Engineer: A lone tyrosine is the only aromatic residue in this strand-rich site on a phage gp6-like head-tail connector protein from Sphingomonadales.

The target is: MTVTMSAVAQGTIDAGLAETKAWLRIETATDDGAIGALVRSAIGMAEDFCAQAMFARAGVERLALSSEWTRLRACPVSAISGARAIAADGTASTLAVGTYAIDITGDGDGWVRVSQSRAETRLEVDLVAGIAADWPSLPDSLRQGIVRLAAHLFTERESSEPPPAIVTALWRPWRRMRIA

The starting 64-residue minibinder is: GLSPAFNEFLERIREGIEDELNVVVSRKFYDDNREGFEELNDEFDVEKEIRPNKVLLRIRKKKQ

Structure prediction before any mutation:
């Protein structure tokens, strides 16, 4: 199973950059490129830790084609569209409406199954996943952890010092644990 | 208008790659973007089924 998400919107990165600069008490644009890149990295680390996308954006999930309901790895899911069967040579075939089912449950999990018997063993689905539409709508604890991590990475760039323990403490309530 | 992410789905119909989209959205996403979903009827034939936790959509080009 793999999920490929589109890039976080630059406007979101710019908003996170502004808040990180306020935290660092930096008022100039000299380091905007470096700090913005660290914000983008910190968002990715938050997503890995929480097992959730932070900002709503398009993605593709690749999974085994199954006649049984399979939970998508991407979460929280707000939209699922279409499905494609993937042949061994990589050829994609769009599945006809009525030959598969898609669902979203109240906990933000996405689900898919293919009812028609097929030779392909792989499936791709298009989705939208993410907790927040933009930087201001992201929950405070997630934003604060991202800001503090980006600031830490900026000030400790040449150090192997671990990130502050407060970062993962801020993120922990949002961490999804998916046990099969 | 709907988000750029959702509009990526619609481009497949607009470009003629697909004749129909089978879409599910969370009820929260639908309710938060209700005006944008209603505006789809201006460009597309949209069949929807609203359920407590989700909305099912079938989206097709309008007939000429």
């Amino acid at each position: 199973m793999t999920v490929t998400m589109s890039a976080v919107a630059q406007g979101t990165i710019d908003a996170g950059l502004a808040e990180t600069k306020a935290w660092l008490r930096i008022e100039t644009a000299t380091d905007d490129g470096a700090i913005g890149a660290l914000v983008r990295s910190a968002i990715g680390m938050a997503e890995d830790f929480c097992a959730q996308a932070m900002f709503a954006r398009a993605g593709v999930e690749r999974l085994a084609l199954s006649s049984e309901w399979t939970r998508l790895r991407a979460c929280p899911v707000s939209a699922i569209s279409g499905a494609r069967a993937i042949a061994a040579d990589g050829t994609a075939s769009t599945l006809a409406v009525g030959t598969y089912a898609i669902d979203i449950t109240g906990d933000g999990d996405g689900w898919v199954r293919v009812s028609q018997s097929r030779a392909e063993t792989r499936l791709e689905v298009d989705l939208v996943a993410g907790i927040a539409a933009d930087w201001p709508s992201l929950p405070d604890s997630l934003r604060q952890g991202i800001v503090r991590l980006a600031a830490h990475l900026f000030t400790e760039r040449e150090s192997s010092e671990p990130p502050p323990a407060i970062v993962t403490a801020l993120w922990r309530p949002w961490r999804r644990m998916r046990i099969a | 208008g709907l988000s750029p992410a959702f509009n990526e789905f619609l481009e497949r119909i607009r470009e003629g790659i697909e004749d129909e989209l089978n879409v599910v959205v969370s009820r929260k996403f639908y309710d938060d973007n209700r005006e944008g979903f209603e505006e789809l009827n201006d460009e597309f034939d949209v069949e929807k089924e609203i359920r407590p936790n989700k909305v099912l959509l079938r989206i097709r080009k309008k007939k000429q």

Analyst: Every structure is modeled, and every binding outcome is a prediction drawn from it, not a measurement. The binder's first strand pairs with target Ser78, Ile80 and Gly82, and its first helix rests alongside. Each variant is compared with the template, the best design so far.

Engineer: What does Phe9→Leu do? That helix ring lies against target Ala79, Ile80, Ser81, Asp126, Leu127 and Val128.

Analyst: Predicted binding is far weaker. Leucine only grazes target Ser81, and binder Asn22 loses its backbone bond to target Gly82. In this setting, removing the ring may unsettle the strand pairing.

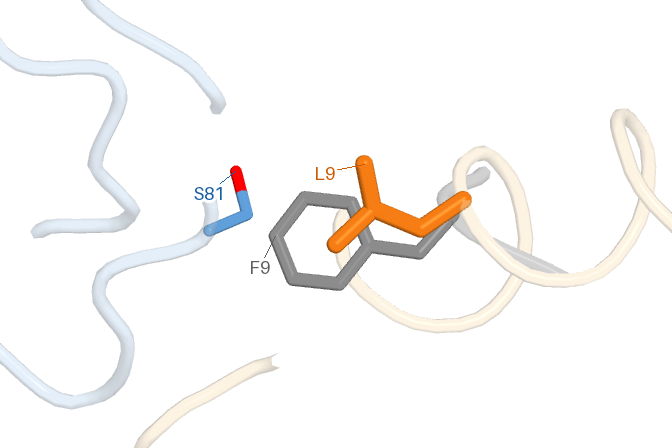
Phe9→Leu near target Ser81, the old binder overlaid on the new pose, with the old side chain gray, the new orange and target residues blue. In every panel, a dashed line is a polar contact in that particular model; the text goes by what most predictions agree on, which may be fewer bonds.

Engineer: And Ser26→Thr, where the binder's backbone bonds to target Ser78?

Analyst: It ranks far higher and becomes the template. Threonine keeps that bond and adds packing against target Ser78 and Ile104. Its extra methyl and preference for strands probably both contribute.

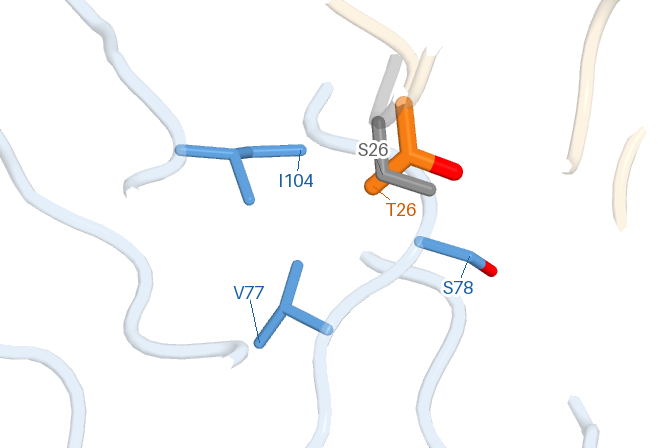
Ser26→Thr beside target Val77, Ser78 and Ile104.

Engineer: Take Glu18→Met, Leu21→Phe and Val24→Ile together. Glu18, in a loop, forms a salt bridge with target Arg84 and a hydrogen bond with Thr94. On the strand, Leu21 brushes target Ser81, while Val24 meets target Ile80, Ile102, Asp103 and Ile104.

Analyst: The variant scores far below the template. Ile24 keeps valine's contacts, Phe21 skims target Val97, and Met18 retains only packing on target Thr94. Lost polar bonds or added bulk could be responsible, but no change is isolated.

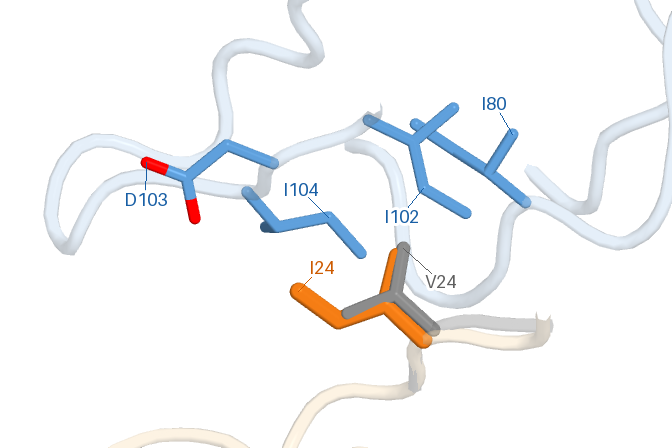
Val24→Ile among target Ile80, Ile102, Asp103 and Ile104.

Engineer: What about Glu18→Ala alone, at that contact with target Arg84 and Thr94?

Analyst: It ranks about level, so the template stays. Alanine hardly reaches Thr94 and cannot form the salt bridge, suggesting that those bonds are dispensable and don't by themselves explain the previous drop.

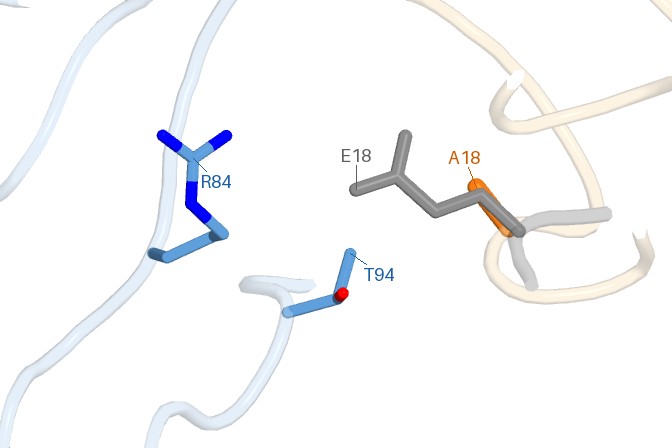
Glu18→Ala near target Arg84 and Thr94.

Engineer: How does Phe9→Ile fare, replacing the ring that spans target Ala79 to Ser81 and Asp126 to Val128?

Analyst: It outperforms the template in silico and is carried forward. Isoleucine rests on target Leu127, binder Phe6 settles against target Ala79, and binder Glu8 hydrogen-bonds to target Ser6. The helix may sit better overall, although this side chain touches less.

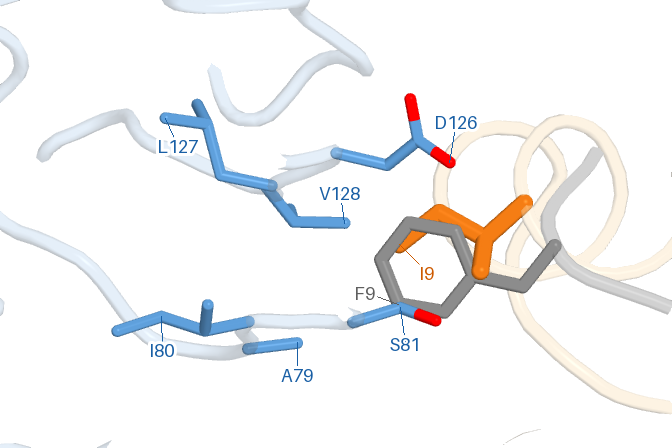
Phe9→Ile with target Ala79, Ile80, Ser81, Asp126, Leu127 and Val128.

Engineer: Consider Ala5→Gly, Glu20→Asp and Val25→Ser. Ala5 sits against target Arg57 and Val128, Glu20 grazes target Val97, and Val25 covers target Ala79.

Analyst: Together they are expected to hurt. Asp20 gains packing on Val97, but Gly5 and Ser25 make only glancing contacts, and binder Ile9 shifts from target Leu127 to Val128. Glycine may loosen the helix and serine sheds nonpolar surface, though their shares are unknown.

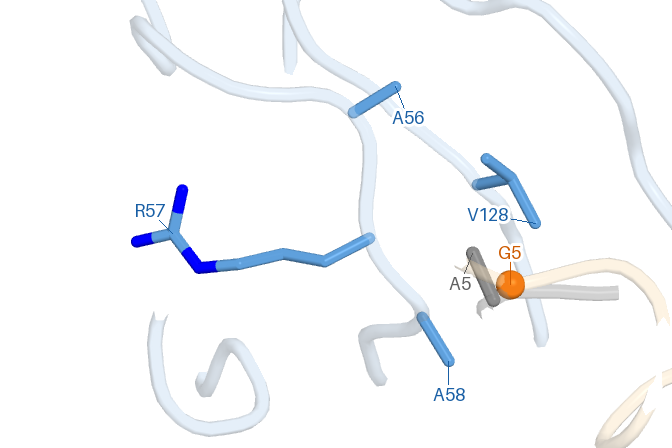
Ala5→Gly near target Ala56, Arg57, Ala58 and Val128.

Engineer: And Arg12→Ala? This helix arginine lies against target Arg84, another positive charge.

Analyst: That ranks lower. Alanine has no lasting target contact, so the long side chain's packing may be worth more than the repulsion costs.

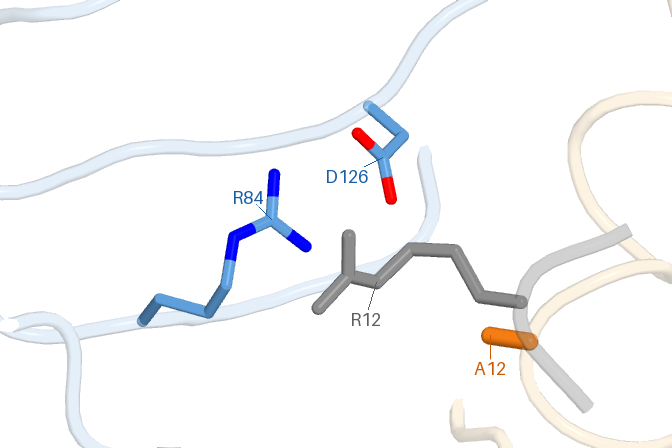
Arg12→Ala with target Arg84 and Asp126.

Engineer: What happens with Phe6→Val, Ile9→Ala and Thr26→Val? Phe6 touches target Ala79, Ile9 target Leu127, and Thr26 target Ser78 and Ile104.

Analyst: The combination underperforms by a wide margin in silico. Val26 preserves threonine's contacts, whereas Val6 and Ala9 merely brush target Ser81. Shrinking the helix's hydrophobic face is a plausible cause, though the changes aren't separated.

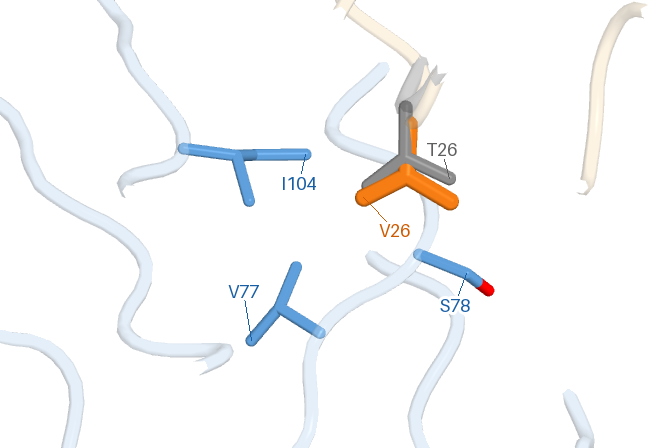
Thr26→Val beside target Val77, Ser78 and Ile104.

Engineer: And Ile9→Val by itself, at the contact with target Leu127?

Analyst: It scores far below the template. Valine meets target Ser81 instead, and the bonds from binder Glu8 to target Ser6 and binder Asn22 to target Gly82 disappear. One carbon less may leave it too short to seat the helix.

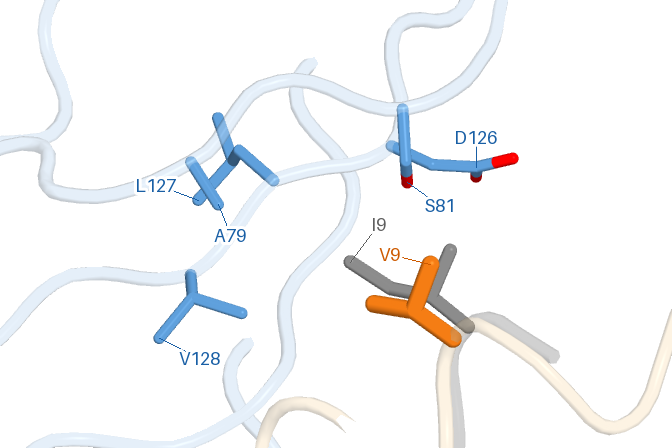
Ile9→Val with target Ala79, Ser81, Asp126, Leu127 and Val128.

Engineer: What of Val25→Asp, where the strand covers target Ala79?

Analyst: Predicted binding is much weaker. No reliable bound arrangement emerges, so there are no contacts to read. A charge probably suits this nonpolar spot poorly, and aspartate is also a weak strand former.

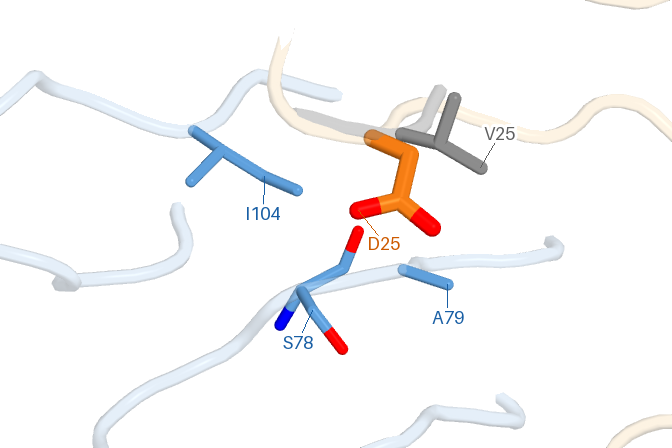
Val25→Asp, overlaid on the earlier design's pose, near target Ser78, Ala79 and Ile104.

Engineer: How about Leu21→Val? That leucine lightly touches target Ser81.

Analyst: It ranks far lower, and the binder's placement is again uncertain. So faint a contact doesn't explain the loss. Leucine might instead support the binder's own fold.

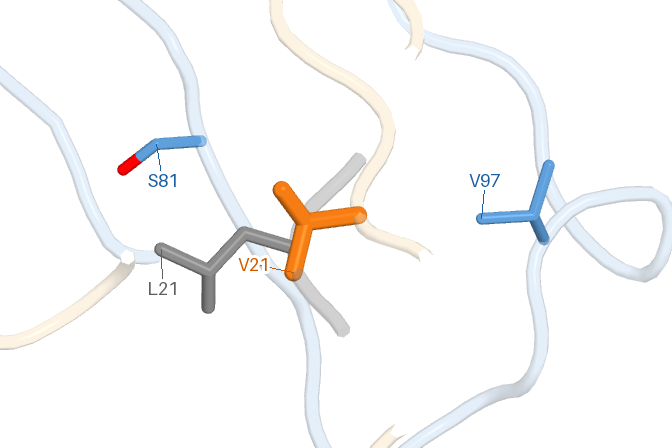
Leu21→Val near target Ser81 and Val97.

Engineer: Take Ile9→Leu, Gly16→Arg and Asn22→Gln. Ile9 rests on target Leu127, Gly16 in the helix has no steady partner, and Asn22 bonds to target Gly82 and Tyr100.

Analyst: Predicted binding is stronger, making this the template. Leu9 lies on target Ala79. Arg16 leans against target Arg84 despite their like charges and forms a salt bridge with target Asp126. Gln22 loses the Gly82 bond but contacts target Val97, Tyr100 and Ile102, hydrogen-bonding to the tyrosine's backbone. The longer reach at 16 and 22 may help, though no single change earns the credit. Given its earlier showing, leucine at 9 seems to depend on its surroundings.

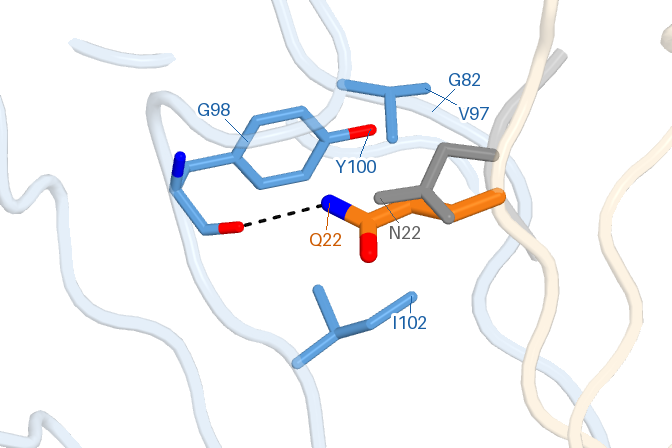
Asn22→Gln among target Gly82, Val97, Gly98, Tyr100 and Ile102.

Engineer: And Arg12→Leu, now that Arg12 forms a salt bridge with target Asp126?

Analyst: The ranking is essentially unchanged, and arginine stays. Leucine skims target Ala58, Ser81 and Asp126. Binder Arg16 may make the lost bridge redundant, or leucine may supply bulk that alanine lacks.

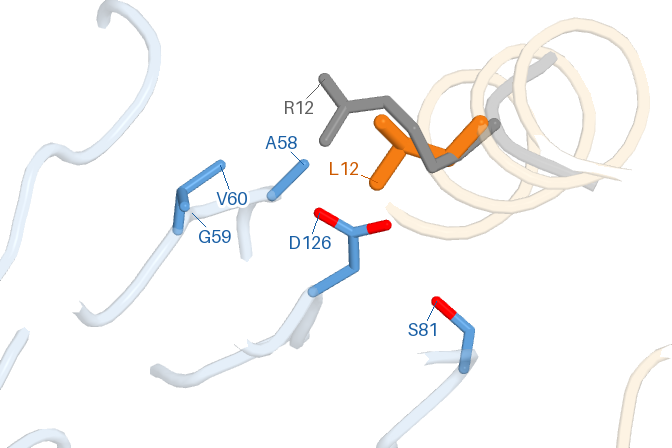
Arg12→Leu near target Ala58, Gly59, Val60, Ser81 and Asp126.

Engineer: What does Pro4→Val do, where the start of the helix meets target Ala9?

Analyst: It scores about even and isn't kept. Valine makes the same contact, so either small nonpolar residue appears adequate.

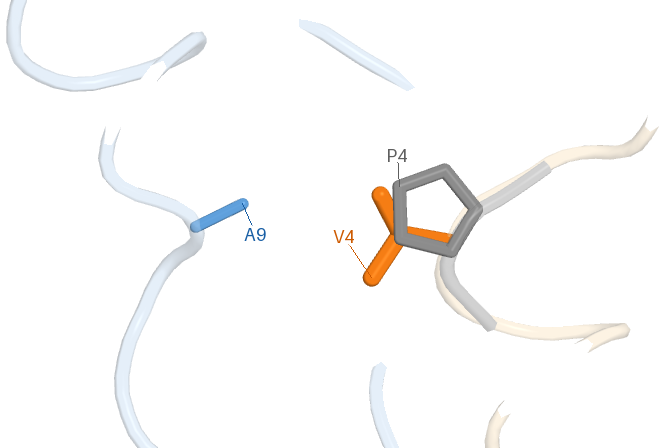
Pro4→Val beside target Ala9.

Engineer: And Phe29→His? This ring in the second helix touches target Ser78 and Val128.

Analyst: It is expected neither to help nor to hurt, so the template stands. Histidine keeps Ser78 and loses Val128, which binder Leu9 picks up, perhaps compensating.

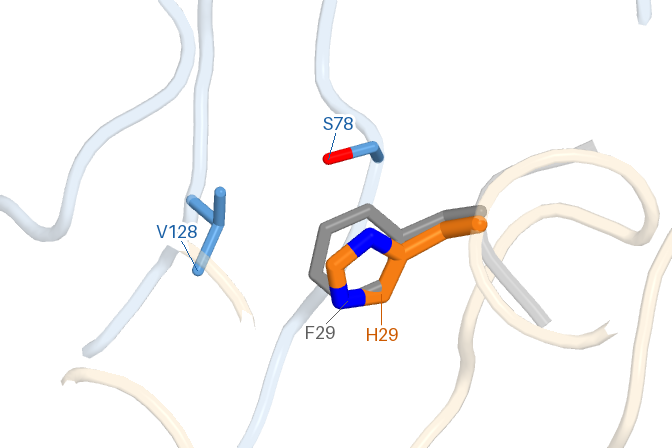
Phe29→His with target Ser78 and Val128.

Engineer: Which design is best overall?

Analyst: The one carrying Phe9→Leu, Gly16→Arg, Asn22→Gln and Ser26→Thr. It ranks far higher than the start, with a confidently modeled interface.

Its sequence is: GLSPAFNELLERIRERIEDELQVVVTRKFYDDNREGFEELNDEFDVEKEIRPNKVLLRIRKKKQ

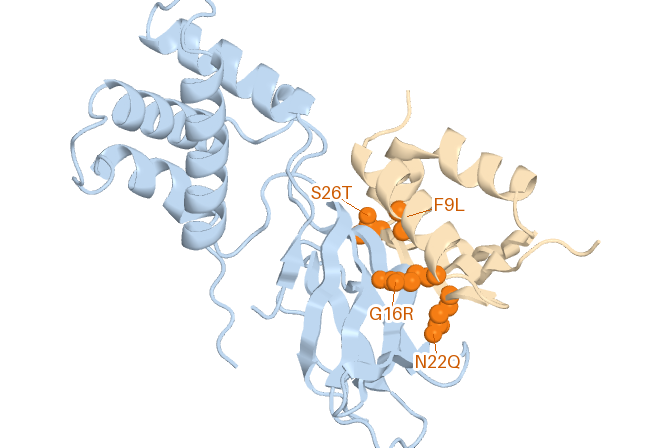
The final complex, with the target pale blue, the binder pale orange and side chains that differ from the start as orange spheres.

Engineer: So what does this target want from a binder?

Analyst: The predictions favor a strand paired with target Ser78 and Ile80, carrying compact, branched side chains: valines at binder positions 24 and 25 and threonine at 26, the clearest single gain. They also favor keeping binder Leu21 and a sizable hydrophobic residue at 9, either isoleucine or, alongside Arg16 and Gln22, leucine. In that combination, binder arginines pair with target Asp126 and the glutamine reaches target Tyr100.

Binder positions 4, 18 and 29 show some tolerance. The predictions disfavor valine at 9 or 21, aspartate at 25, and alanine at 12, at least without Arg16.